A small protein with no obvious pocket leaves a binder little to hold. The site considered here, on an HMA domain-containing protein from Bacillota, is made of two helices and their adjoining loops. It offers a hydrophobic leucine and proline, some exposed backbone and several acidic side chains, so a partner has to cover the greasy part while accommodating the polar groups around it.

Target sequence: MGCCSSKREGHTAAAGAGDGVVTTQVRAAGMSCQHCVMAIKKSVGNLPGVKDVNVDLATGLVTVAHSATGPDREAIRGAIREAGYEPED

The starting binder was a 118-residue nanobody: QVQLQESGGGLVQPGGSLRLSCIASGRISSISNMGWFRQVPGKERTFVSGIRWDSGGAYYVNSVKGRFTISRDRAKNTVYLQMNSLKPEDTAVYYCAAWSYGSPPLYWGQGTQVTVSS

Here is the predicted structure of the unmutated complex.
Amino acid sequence: MGCCSSKREGHTAAAGAGDGVVTTQVRAAGMSCQHCVMAIKKSVGNLPGVKDVNVDLATGLVTVAHSATGPDREAIRGAIREAGYEPED
Amino acid sequence: QVQLQESGGGLVQPGGSLRLSCIASGRISSISNMGWFRQVPGKERTFVSGIRWDSGGAYYVNSVKGRFTISRDRAKNTVYLQMNSLKPEDTAVYYCAAWSYGSPPLYWGQGTQVTVSS
């Protein structure tokens, strides 16, 4: 249960205790089986600073935990495309 | 075990172009990707672009996509970053980096300065 009322103004809190970990979600089209999931996990996991990749086969949603100084949404979309799938959002 | 050496930095006006090179030597079979990070004084190194060594698949952060092109020459163990339409905010030290699957970068070059100023 997160109330986010205190963080509305684009506060960038790279506090120096380590890089911040952010979560980015991208939907990918064309997934139908476990091999699709594994291909996306491998390709996205190759990006520098990726900590974890979750792929929901039913929805096509790819959830990536990564360092704030590593990839952004566009780099993740590129990795999904490299795996052979089309990012939708 | 892997040594990286950058070259190609310099001073350029906005809208100009530069091409960075990075030559790798040593146990190159231990890495799966090479790429570029950049650092502005007082801030952390941030990812710019990378390329899969075996397939040549390239990926970019949004701020450089369409302006920068990464490529590699496996015969020369070299990665290139063609930087077009340069902007003052691209001013930074650019570091070549190499990493294995699932790891943060294991190897770094010494950096090459890129300055975009009128």

Residues are numbered sequentially along each chain, without an antibody numbering scheme. All structures and binding outcomes here came from a structure prediction model, and none was measured in an assay.

At the start, the nanobody's framework did much of the work. Its F37 and F47 lay against target P48, joined by W99 and P105 from CDR3, while F47, Y60 and N62 made hydrogen bonds involving the backbone at target T69, A75 and D72. A script chose substitutions, and each step was compared with the baseline, the best design up to that point.

## Step 1: I31T

I31T was predicted to be strongly deleterious. Binder I31, in CDR1, had no consistent contact with the target, yet with the more polar threonine the model could no longer place the nanobody reliably. The contacts did not explain this loss.

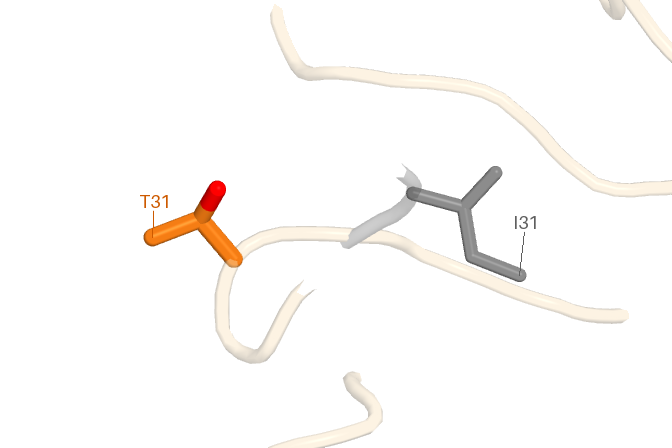
I31T overlaid on the baseline pose, with the old side chain gray, the new one orange and no target residue (blue in these close-ups) near enough to draw. In every panel, a dashed line is a polar contact in that particular model; only those that persist from model to model count as bonds in the text.

## Step 2: S32D+R52L

S32D+R52L underperformed badly in silico. Binder S32 in CDR1 had grazed target N46, and R52 in CDR2 had rested against target E82. Adding an acid while removing a base may have suited this acidic site poorly, but the variant had no dependable pose, and neither substitution was tested alone.

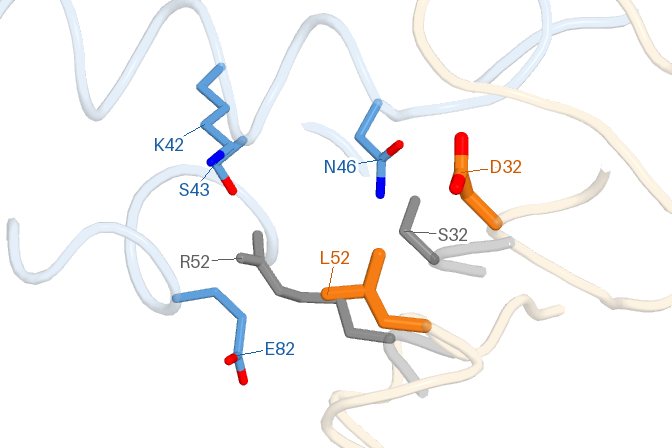
S32D+R52L with target K42, S43, N46 and E82.

## Step 3: S55W

S55W was computed to be highly unfavorable. The small CDR2 serine had only brushed target E82, and with tryptophan the binding mode became uncertain. A bulky indole may have been hard to fit at this charged edge.

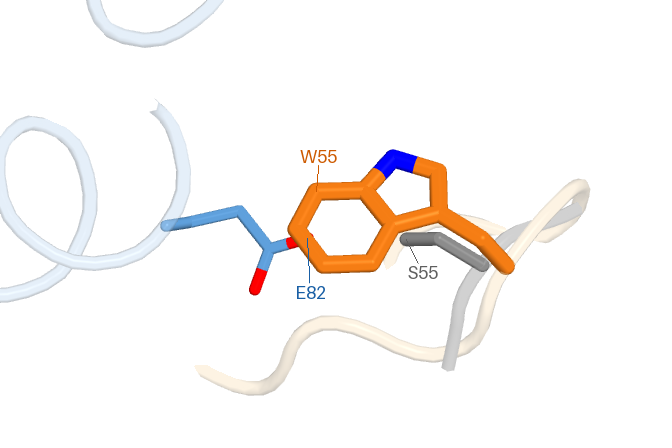
S55W overlaid on the baseline pose, beside target E82.

## Step 4: G57K+Y59F

The CDR2 pair G57K+Y59F was predicted to be very deleterious. Binder G57 had skimmed target E82, and Y59 had leaned on target L47. Lysine near glutamate looks attractive on paper, but no trustworthy complex emerged. Losing either glycine's flexibility or tyrosine's hydroxyl could have been responsible.

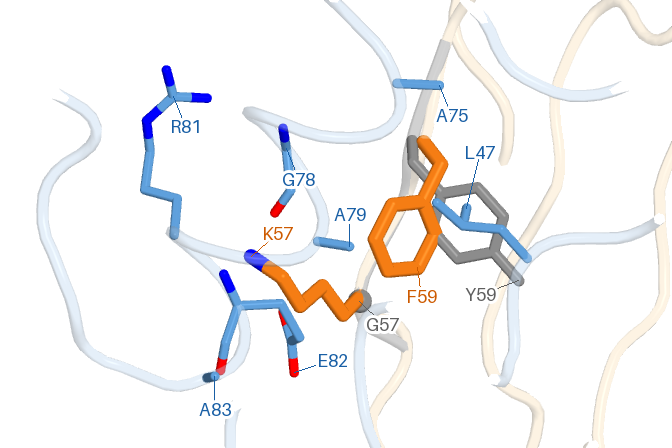
G57K+Y59F overlaid on the baseline pose, near target L47, A79 and E82.

## Step 5: A58T

A58T outperformed the baseline in silico and was carried forward. The CDR2 alanine had made no regular contact, whereas threonine lightly touched target E82. Elsewhere, binder N33 now packed against target N46 as well as hydrogen-bonding to it. With so little direct contact, the benefit may have come from β-branched threonine adjusting how this stretch of backbone sat.

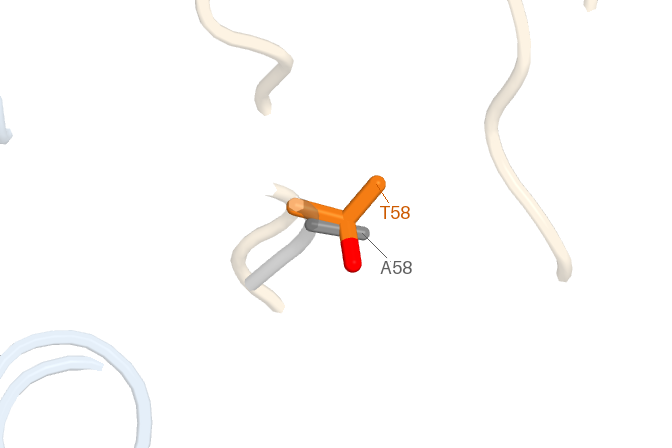
A58T, with no target residue close enough to draw.

## Step 6: Y59G

Y59G was computed to be sharply unfavorable. In the new baseline, binder Y59 spanned target L47 and A79, linking a loop to a helix. Glycine removed the whole side chain, and the model failed to settle on a pose, suggesting that the ring supplied important hydrophobic cover.

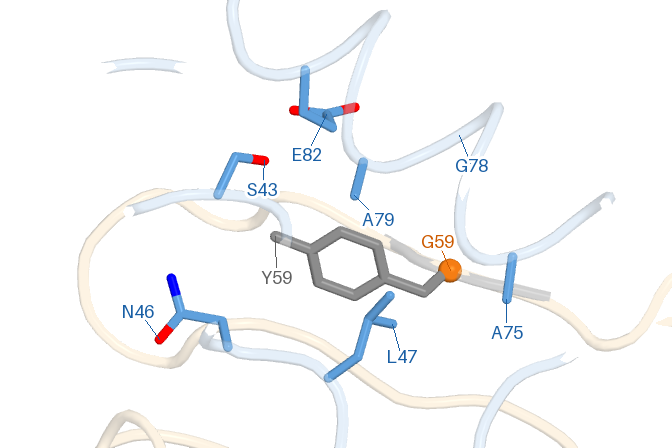
Y59G overlaid on the baseline pose, facing target L47 and A79.

## Step 7: N33Q+W99T+G102F

N33Q+W99T+G102F fell far short of the baseline in silico. Binder N33 had hydrogen-bonded to target N46, W99 had bonded to that residue's backbone while covering target P48, and G102 had paired backbone to backbone with target G45. With three neighboring hydrogen bonds put at risk together, the loss of a defined pose could not be assigned to any one change.

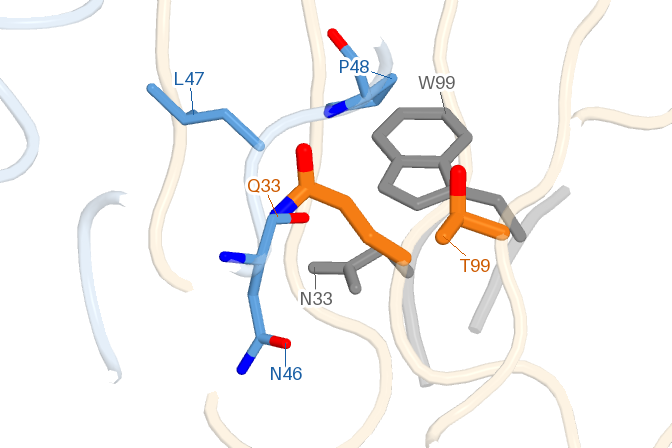
N33Q and W99T with target N46, L47 and P48.

## Step 8: G57K+W99Y

G57K+W99Y was predicted to be severely deleterious, and docking became unreliable. Tyrosine kept an aromatic ring at binder position 99, but it lacks the indole NH that presumably bonded to the target N46 backbone. Lysine again replaced the glycine near target E82, so either substitution might have done the damage.

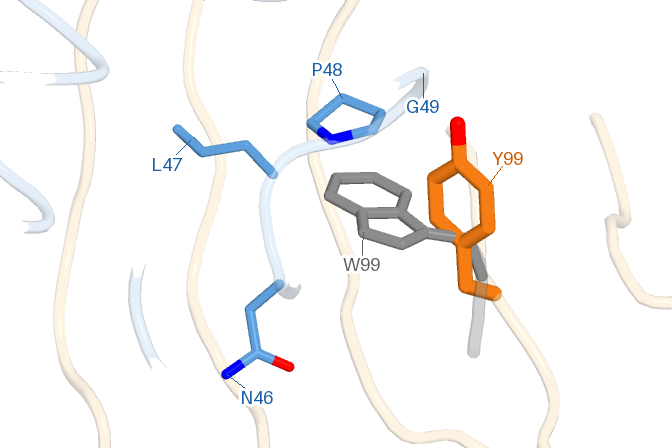
W99Y overlaid on the baseline pose, near target N46 and P48.

## Step 9: Y59R

On its own, Y59R underperformed by a wide margin in silico, leaving no credible pose. Arginine is long, but its flexible chain and charged tip were probably a poor replacement for a ring lying on target L47 and A79. Together with step 6, this suggested that the position needed more than bulk.

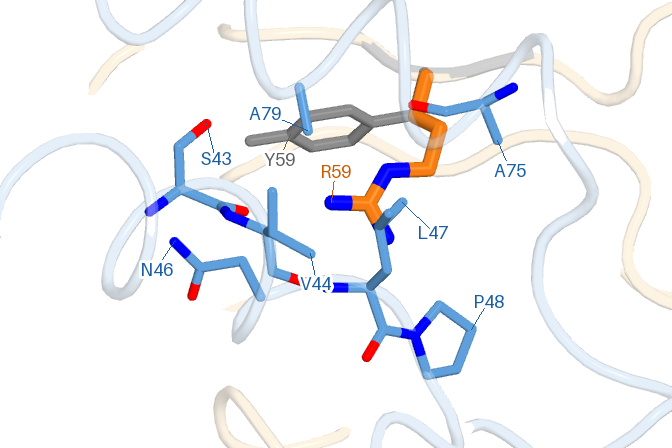
Y59R overlaid on the baseline pose, facing target L47, P48 and A79.

## Step 10: R52Q+S103G

R52Q+S103G was predicted to be beneficial and became the baseline. In the preceding complex, binder R52 had lain against target N46, close to the like-charged target K42. Glutamine removed that charge and kept a light touch on N46. In CDR3, S103 had grazed target P48 and G49, and glycine also reached L47. Relief of repulsion and a more pliable loop were both plausible contributors, though the pair was not separated.

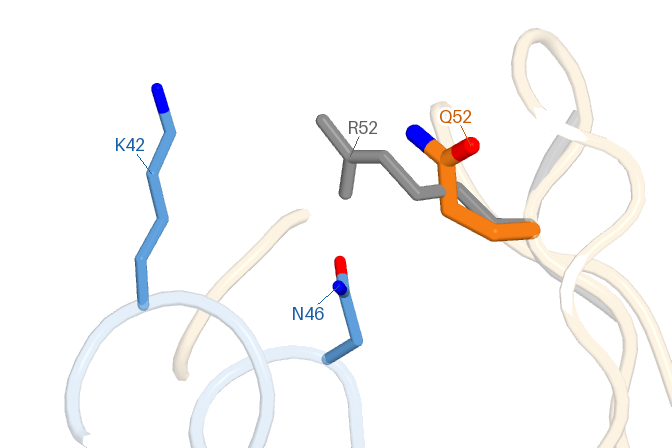
R52Q with target K42 and N46.

## Step 11: G57N+Y59I+G102N

G57N+Y59I+G102N was computed to be heavily unfavorable, and the model lost track of the interface. Binder Y59 by now reached target N46, L47, G78, A79 and E82, a spread that isoleucine would struggle to cover. The asparagines replaced glycines beside target E82 and G45, possibly restricting the backbone as well.

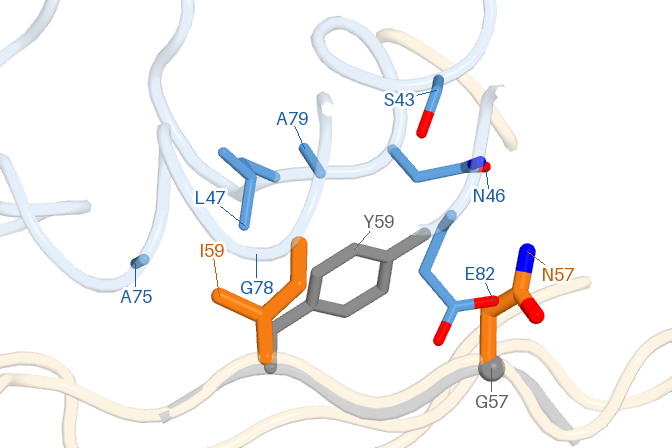
G57N and Y59I overlaid on the baseline pose, near target L47, A79 and E82.

## Step 12: W99E

W99E alone was predicted to be strongly deleterious. Tryptophan had both covered target P48 and hydrogen-bonded to the target N46 backbone. Glutamate offers neither a flat hydrophobic face nor a side-chain donor for a backbone carbonyl, which probably explained why no well-defined complex remained.

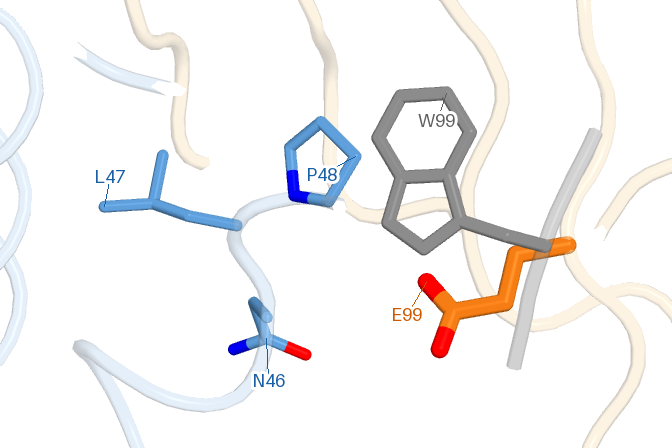
W99E overlaid on the baseline pose, near target N46, L47 and P48.

## Step 13: Y101P+G102L

In silico, the CDR3 pair Y101P+G102L greatly underperformed the baseline. Binder Y101 had rested on target N46, and G102 had made the backbone hydrogen bond to target G45. The substitutions removed a ring and restricted two consecutive backbone positions, and in this sequence the model found no reliable way to dock the nanobody.

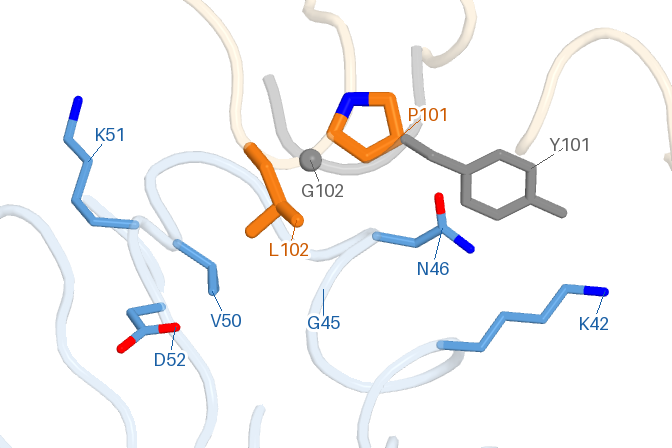
Y101P+G102L with target K42, G45, N46 and V50.

## Step 14: N33D+Y59G

N33D+Y59G was computed to be very unfavorable, with no convincing pose. Aspartate put a negative charge where binder N33 had hydrogen-bonded to target N46, while glycine stripped away the tyrosine's broad contact. Y59G had already been costly alone, so this step said little about aspartate.

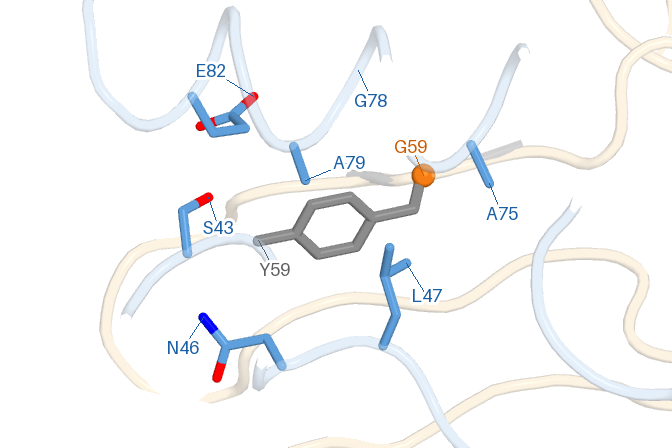
Y59G overlaid on the baseline pose, near target N46, L47, A79 and E82.

## Step 15: G103F

G103F was predicted to be deleterious, though less drastically. Phenylalanine still grazed target P48 and G49, but glycine's light contact with target L47 disappeared. The ring gained no real packing and may have kept CDR3 from approaching as closely.

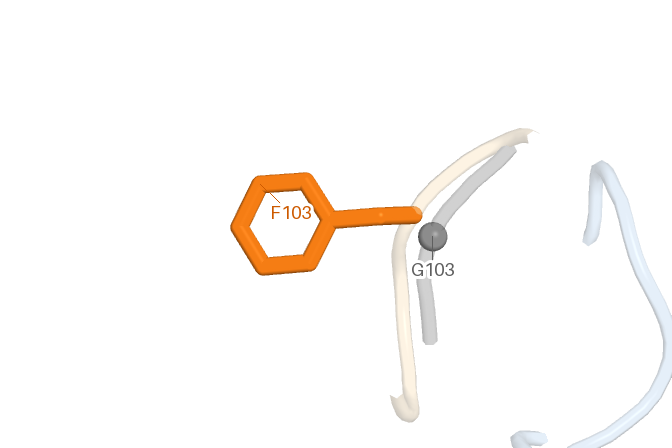
G103F, with no target residue close enough to draw.

## Step 16: Q52L+G103L

Q52L+G103L underperformed severely in silico, and the nanobody's placement became doubtful. One leucine replaced the polar amide beside target N46, and the other added bulk next to target L47, P48 and G49. Both echoed changes in earlier losing variants (steps 2 and 15), but their shares of this loss were unknown.

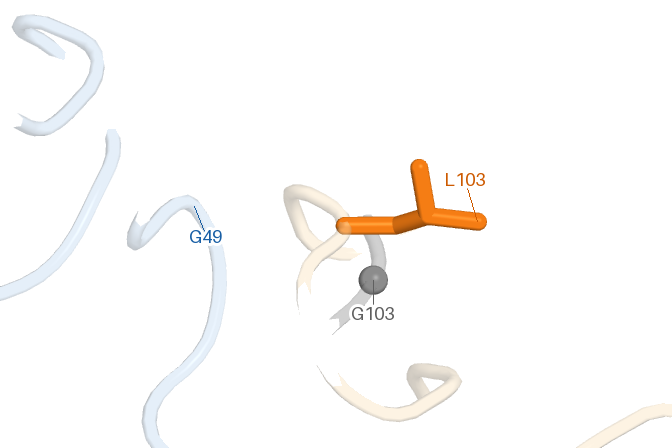
G103L beside target G49.

## Step 17: Y101P+G102L+L106S

Y101P+G102L+L106S was computed to be favorable and was adopted as the baseline. Binder P101 only brushed target G45 and N46, where tyrosine had packed against N46, and L102 kept the backbone hydrogen bond to G45. Binder F47 lost its packing against target L47.

The only difference from step 13 was L106S, so that substitution turned a large predicted loss into a gain. Yet neither leucine nor serine at binder position 106 touched the target consistently. The effect was presumably indirect, perhaps through the shape of CDR3, and L106S was never tried alone.

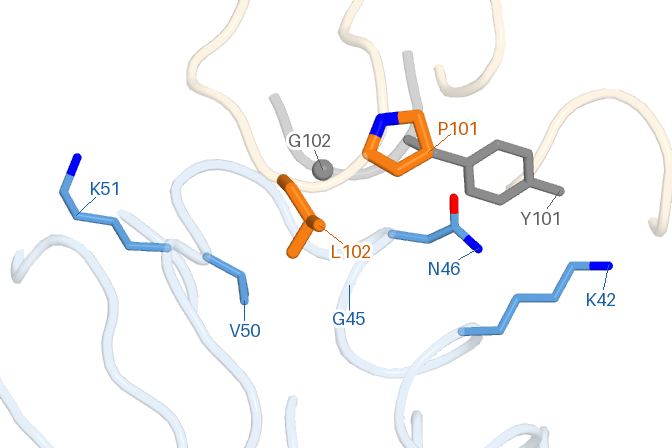
Y101P and G102L with target K42, G45, N46 and V50.

## Step 18: N33L+Q52H+Y59V

N33L+Q52H+Y59V was predicted to be highly deleterious. Leucine could not replace binder N33's hydrogen bond to target N46, histidine altered Q52's contact with the same residue, and valine was much smaller than the tyrosine spanning target L47, G78, A79 and E82. Any of these could have left the pose unresolved.

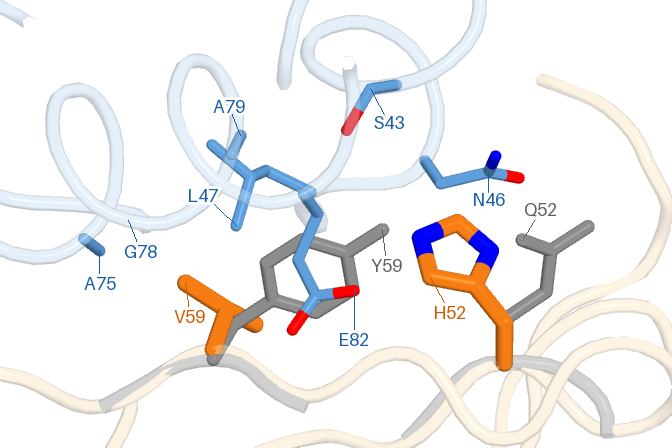
Q52H and Y59V overlaid on the baseline pose, near target N46, L47, A79 and E82.

## What the target asks of a binder

The best design came from step 17 and carried R52Q+A58T+Y101P+G102L+S103G+L106S. It far outperformed the starting nanobody in silico, and the model was confident about its interface.

Final sequence: QVQLQESGGGLVQPGGSLRLSCIASGRISSISNMGWFRQVPGKERTFVSGIQWDSGGTYYVNSVKGRFTISRDRAKNTVYLQMNSLKPEDTAVYYCAAWSPLGPPSYWGQGTQVTVSS

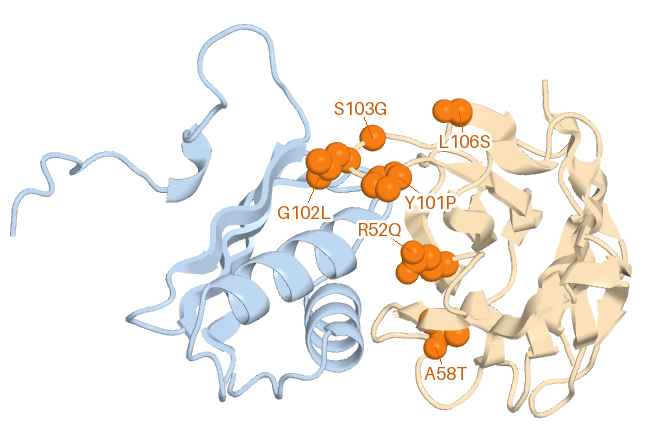
The final complex, with the target pale blue, the binder pale orange and side chains that differ from the start as orange spheres.

The predictions favor hydrophobic cover for target P48, supplied by binder F37, F47, W99 and P105, and a broad ring at binder position 59 reaching from target L47 to the helix bearing G78, A79 and E82. Every variant that replaced Y59 or W99 did much worse, including single substitutions at each. Around target N46, they favor neutral polar groups: binder N33, Q52 and the indole of W99, although N33 was only ever changed in combination.

Backbone hydrogen bonds completed the modelled interface, pairing binder L102 and G103 with target G45 and G49, and binder F47 and Y60 with target T69 and A75. Those framework residues were never varied, nor were N62 and K65 beside target D72 and E74.

The predictions also favor threonine at binder position 58 and glycine at 103. They argue against bulk at 55 and 103, a small or charged residue at 59, an acid at 99 and, more tentatively, a positive charge near target K42. Residues away from the target mattered too: I31 was better left alone, and P101 with L102 was favored only alongside S106.